Tuning a minibinder against archaeal translation initiation factor 2 subunit beta

The starting design was a minibinder of 64 residues, with three helices and a short tail, set against the beta subunit of archaeal translation initiation factor 2. All structures and binding outcomes here were computed, with no experimental measurements behind them.

Target sequence: MEQGYNELLDRAWGSLPDNLKEHSRFEIPKADTFIEGNQTTIRNFNEIANALGRDPKYLMTYLFKELAAPGVYDGNRVVIQRVLKQGVIEQKINAYALEYVICHECQRPDTEIAELAGQKIIKCQACGAWKPMRRIK

Starting binder: NFRELRRLYERVRRLAARGRGGSPEERLQLAEEVLEAVEQPHTEREFRMLLKMIEFLRRMRPSQ

The two are predicted to dock like this:
Amino acid sequence: MEQGYNELLDRAWGSLPDNLKEHSRFEIPKADTFIEGNQTTIRNFNEIANALGRDPKYLMTYLFKELAAPGVYDGNRVVIQRVLKQGVIEQKINAYALEYVICHECQRPDTEIAELAGQKIIKCQACGAWKPMRRIK
Amino acid sequence: NFRELRRLYERVRRLAARGRGGSPEERLQLAEEVLEAVEQPHTEREFRMLLKMIEFLRRMRPSQ
């Protein structure tokens, strides 16, 4: 099953125009997770935030809310007060990237959080499109 | 067309937001739809959408 899934995606990738593949150098590092007791640590949290082009505090706020679990960020890594598998954490990171990082108009990752008339927006530096940022509660 | 691809892209986004990336069956069906779509003619913008769908589906691999 996993082999068939990966084969389908490899065939789809091979069918894309090559010039677009060169512009898609946005790679999010895999979450380096470690479970100890009732806690899960993401050891490379800064690396992930840097690849997303975001202040770690934005990503941290999203993750704690989406995982319904409290945690702490020590300036380098995050410790979450729940046992979580790597796949669960990575799915939330993927969702964050698709909602808050990838431009909805040009699909490039060159976006930033900015302010317009007192409201936070996501602004694409590649194509200039922007949209309001939904508040993360 | 672009609207159909946009709907497919939104399905990928919603799947990414669910725990564990939805069920293996849902991921496989989306991958099949993406493969079928990418083999059709598209604009550059449409191919960029397909590229992102593939990238994120690759990241949704189930835990082994």

The binder's first helix met target Leu98 and Glu99, while its second lay along the target's N-terminal helix, from Tyr5 to Ser15. The third spanned both regions and reached the target loops around Ile28 and Gln107. Each candidate made one mutation in the current lead, the best binder design up to that point.

The first candidate, p.Tyr9Phe in helix 1, improved on the starting design in predicted affinity. Without its hydroxyl, the ring still rested on target Leu98 and now met Gln107 too. Nearby, binder Arg13 gained a hydrogen bond to the backbone of target Leu98, although binder Arg45 lost its salt bridge to target Glu105. A less polar ring may have suited the neighbouring leucine better. Phe9 was carried forward.

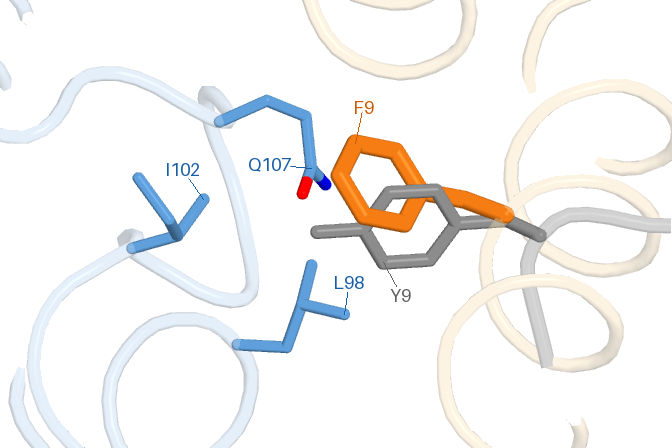
The p.Tyr9Phe site, with the old side chain in gray, the new one in orange, and target Leu98, Ile102 and Gln107 in blue. Throughout, dashed lines are the polar contacts of just the one model drawn; the discussion ignores those that don't recur across predictions.

In helix 3, p.Phe56Met was a large regression from the current lead in modelled binding. The phenylalanine had nestled among target Ile28, Ala97, Leu98 and Ile102. With methionine, the binder could not be placed reliably. A flexible chain, though also hydrophobic, probably could not replace the broad, rigid ring.

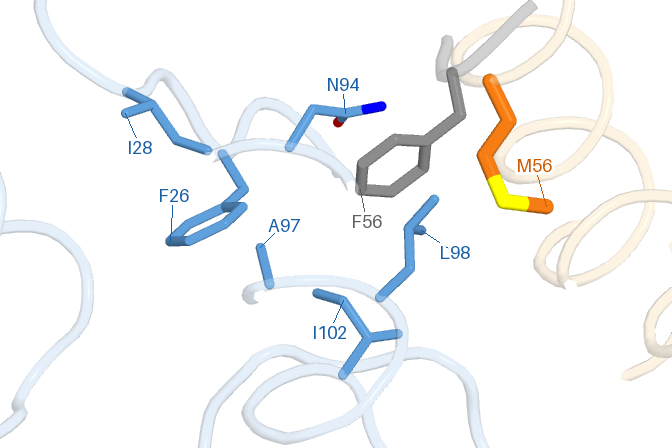
Binder p.Phe56Met among target Phe26, Ile28, Ala97, Leu98 and Ile102.

A turn further along, p.Arg59Val sharply lowered predicted binding. Arginine had hydrogen-bonded to the target's Ile28 backbone and Asn94, and formed a salt bridge with its Glu90. Valine merely leaned on target Asn94. The site appeared to need arginine's reach and polar tip, and valine is also less comfortable in a helix.

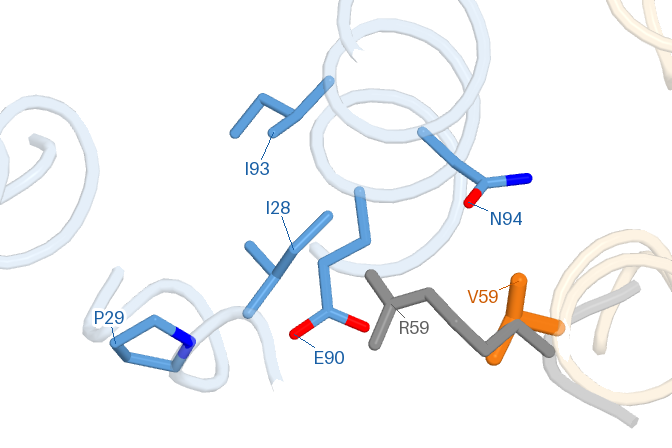
Binder p.Arg59Val beside target Ile28, Glu90 and Asn94.

For p.Arg13Lys in helix 1, computed affinity showed no real departure from the current lead. Arginine had touched target His104 and hydrogen-bonded to the target's Gln107 and Leu98 backbone. Lysine stayed against target Leu98 and paired with Glu99 instead, while binder Arg45 regained its salt bridge. The exchange seemed roughly even, and Arg13 stayed.

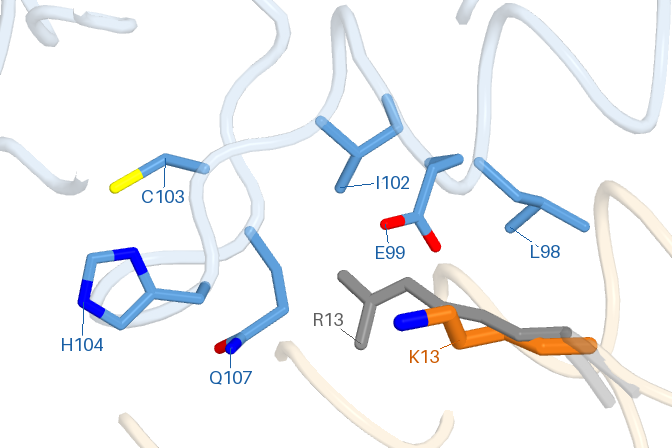
Binder p.Arg13Lys with target Leu98, Glu99, His104 and Gln107.

The tail mutation p.Ser63Asn brought no appreciable change in predicted binding and was not kept. Neither small polar side chain held a lasting contact with the target, so there was presumably little to gain or lose.

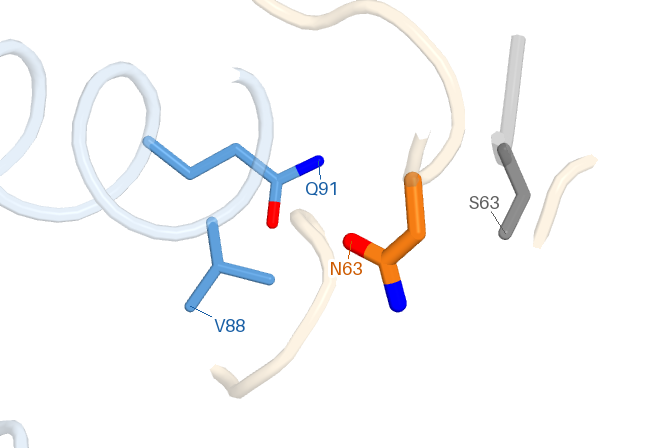
Binder p.Ser63Asn with target Val88 and Gln91.

Next door, p.Pro62Lys kept modelled binding about steady. Proline's contact with target Glu2 disappeared, and lysine found no stable partner, despite its complementary charge. Binder Arg13 picked up a hydrogen bond to target His104, but the current lead stood.

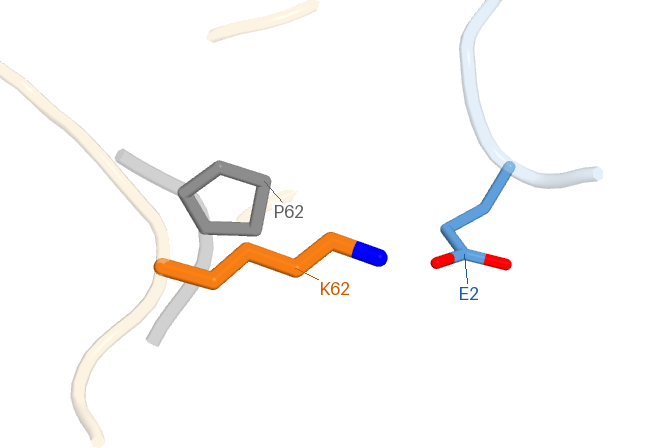
Binder p.Pro62Lys with target Glu2.

Expected affinity for p.Pro62Gln was also about level with the current lead. Glutamine lay against target Lys30 in place of Glu2, suggesting that the tail could switch partners at little cost. Proline was retained.

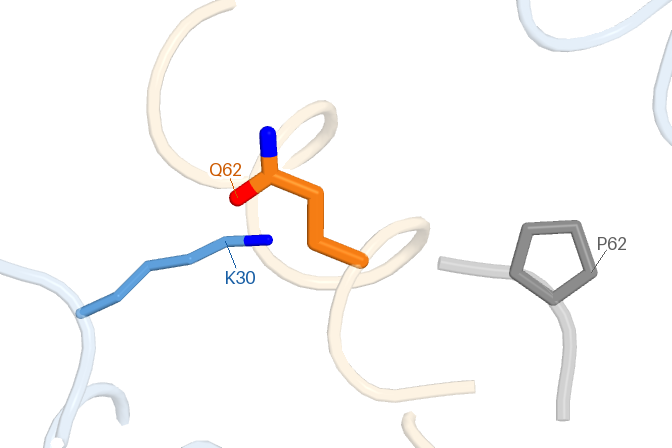
Binder p.Pro62Gln near target Lys30, with the old binder overlaid on the new pose.

In helix 2, p.Glu32Trp amounted to no clear change in predicted binding and was set aside. Both side chains rested on target Leu8. The large aromatic ring found no additional partner, which may explain why its hydrophobic surface bought nothing.

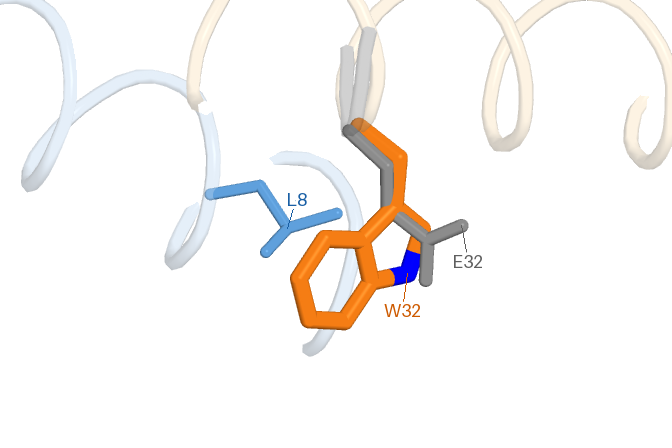
Binder p.Glu32Trp beside target Leu8.

Back in helix 1, p.Phe9His lowered computed binding severely. Phenylalanine had sat against target Leu98 and Gln107, whereas the histidine candidate yielded no trustworthy arrangement of the complex. Since tyrosine had also trailed phenylalanine, the likeliest reading was a preference for a nonpolar ring, which the smaller, more polar histidine met poorly.

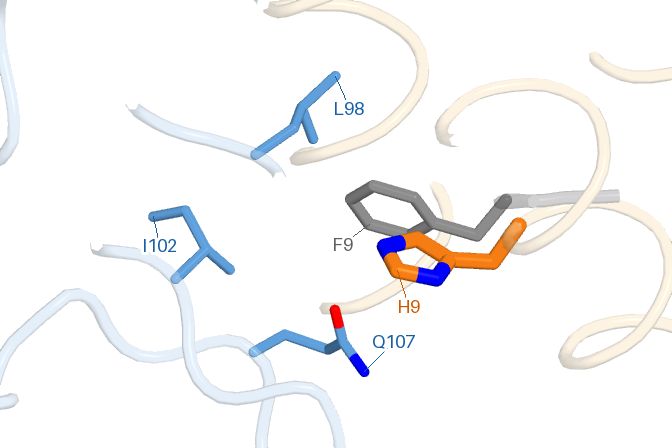
Binder p.Phe9His with target Leu98, Ile102 and Gln107.

With p.Arg13Ser, predicted affinity declined from the current lead. Serine only grazed target Leu98 and Glu99, giving up arginine's hydrogen bonds, and binder Arg59 lost its salt bridge to target Glu90. Given that lysine had been tolerated, this position seemed to need length, positive charge or both.

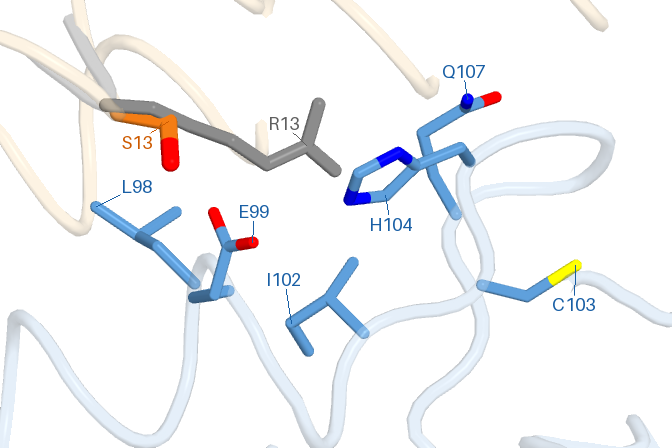
Binder p.Arg13Ser with target Leu98, Glu99, His104 and Gln107.

The helix 2 candidate p.Leu28Gln registered essentially no change in modelled binding. Leucine had covered target Tyr5 and Leu8, while glutamine hydrogen-bonded to the target backbone at Gln3 and Tyr5. Polar bonds apparently made up for the lost packing without surpassing it, and leucine remained.

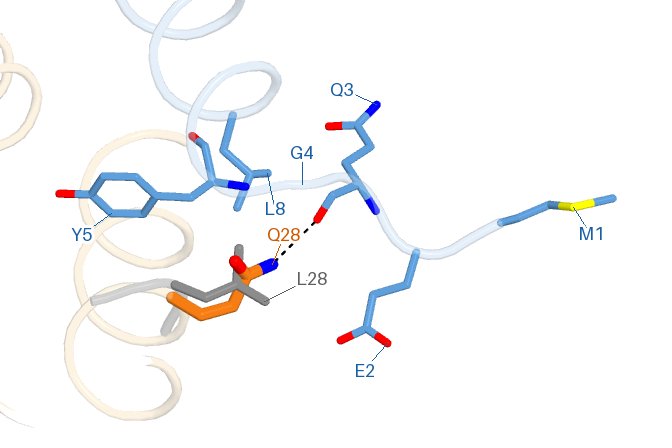
Binder p.Leu28Gln with target Gln3, Tyr5 and Leu8.

In the tail, p.Arg61Pro raised predicted binding. In the current lead, this arginine had no persistent target contact. Proline settled against target Glu2, and the backbone of binder Met60 gained a hydrogen bond to target Tyr5. Because proline restricts backbone motion, it may have held the tail in a useful shape. This candidate became the current lead.

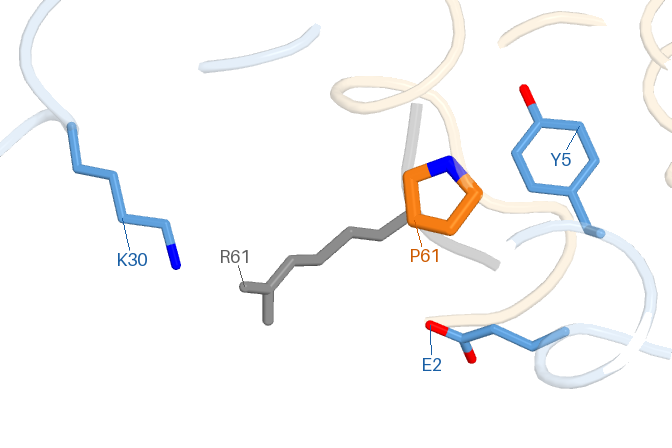
Binder p.Arg61Pro with target Glu2, Tyr5 and Lys30.

On this new background, p.Phe56Met gave a steep decline in computed affinity. The ring had been lodged against target Ala97, Leu98 and Ile102, and methionine again left the binder's placement uncertain. The altered tail evidently could not compensate.

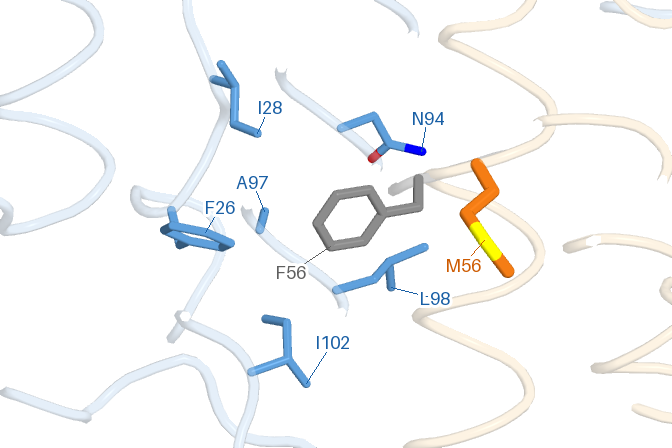
Binder p.Phe56Met with target Asn94, Ala97, Leu98 and Ile102.

The helix 3 mutation p.Lys52Arg was a large improvement on the current lead in predicted binding. Lysine had only brushed target Phe26, Ile102 and Gln107. Arginine pressed against target Ile102 and hydrogen-bonded to the target backbone at Ser24 and Gln107, while binder Arg48 gained a bond to the backbone of target Cys106. With the charge unchanged, the benefit probably came from arginine's broad guanidinium group bridging separate stretches of the target. Arg52 joined Phe9 and Pro61 in the current lead.

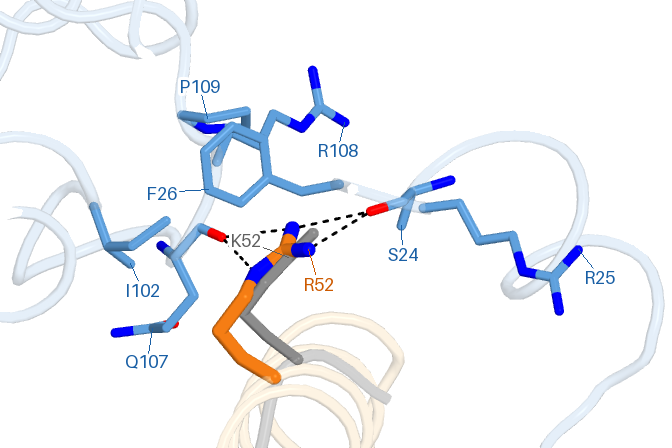
Binder p.Lys52Arg among target Ser24, Phe26, Ile102 and Gln107.

Out on the tail, p.Pro62Trp held expected binding roughly steady and was not adopted. Proline now touched target Tyr5, and tryptophan extended that contact to Met1 and Glu2. However, binder Met60 lost its backbone hydrogen bond, and binder Ala16 lost its packing against target Asn94 and Ala95, perhaps cancelling the gain.

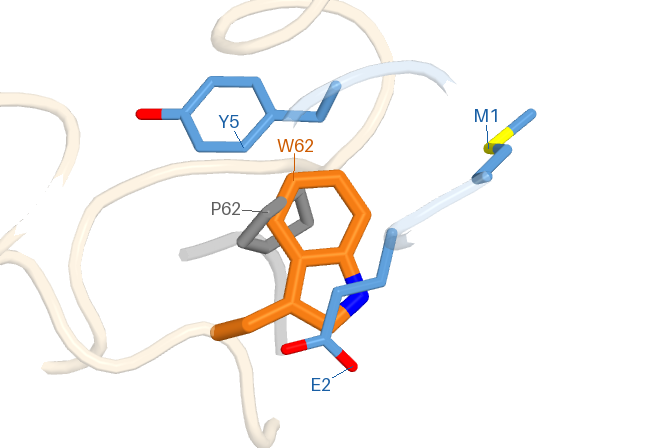
Binder p.Pro62Trp with target Met1, Glu2 and Tyr5.

For p.Met60Gln, just past helix 3, modelled affinity fell far below the current lead. The backbone hydrogen bond to target Tyr5 gave way to glancing contact with target Tyr5 and Gln91, and binder Arg13, Ala16 and Leu51 also lost contacts. Glutamine has the same backbone atoms, so the contacts did not fully explain the result. The more polar side chain may have shifted how the binder sat.

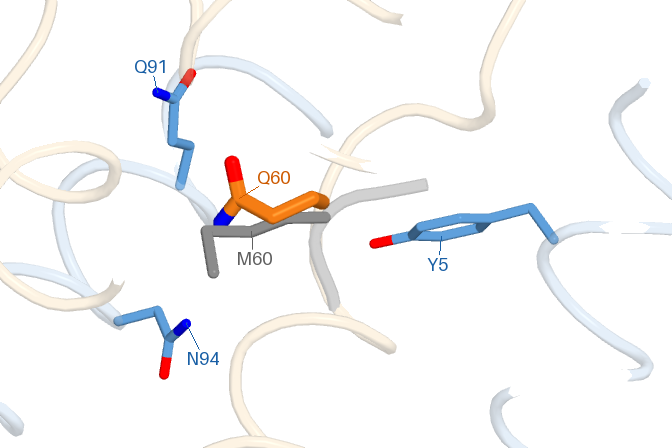
Binder p.Met60Gln with target Tyr5, Gln91 and Asn94.

With Arg52 in place, p.Phe56Met was once more a major regression in predicted binding. Phenylalanine had engaged target Phe26, Ile28, Asn94, Ala97, Leu98 and Ile102, of which methionine kept only Leu98. Binder Phe9 also came away from target Leu98 and Gln107, suggesting that the ring at position 56 helped seat helix 1 as well.

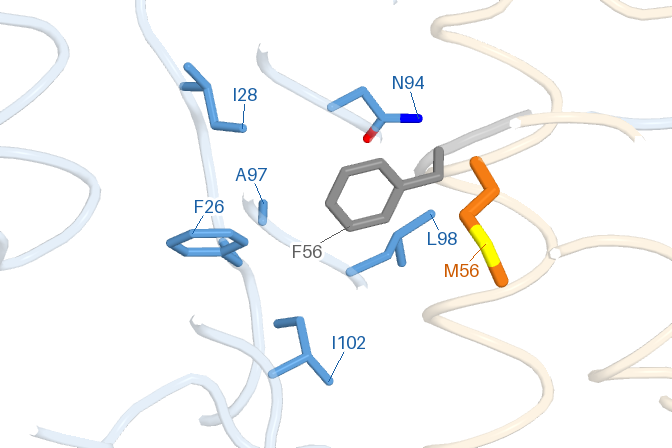
Binder p.Phe56Met with target Phe26, Ile28, Asn94, Ala97, Leu98 and Ile102.

The best design overall was p.Tyr9Phe + p.Lys52Arg + p.Arg61Pro. Its predicted binding was far better than the starting design's, and its interface was modelled with confidence.

Final binder: NFRELRRLFERVRRLAARGRGGSPEERLQLAEEVLEAVEQPHTEREFRMLLRMIEFLRRMPPSQ

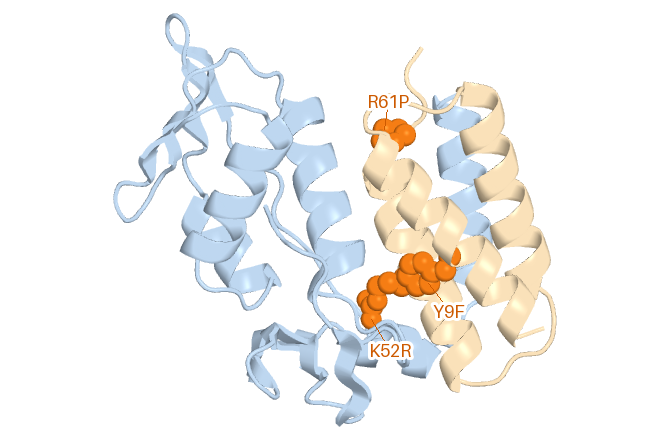
The whole final complex, with the target in pale blue, the binder in pale orange and the side chains that differ from the start as orange spheres.

For this target, the predictions favored nonpolar rings around its Leu98: binder Phe56 in the patch lined by target Phe26, Ile28 and Ile102, with binder Phe9 alongside. Around them, they favored arginines at binder positions 52 and 59 that could reach the target backbone, and arginine or lysine at 13. Binder Ala31, Leu35, Val38, Leu51 and Ile54 supplied hydrophobic cover for the target's N-terminal region, though they were never varied. In the binder's tail, methionine at 60 and proline at 61 were preferred, while positions 28, 32, 62 and 63 accepted the mutations tried without benefit. The choices to avoid were histidine at 9, serine at 13, methionine at 56, valine at 59 and glutamine at 60.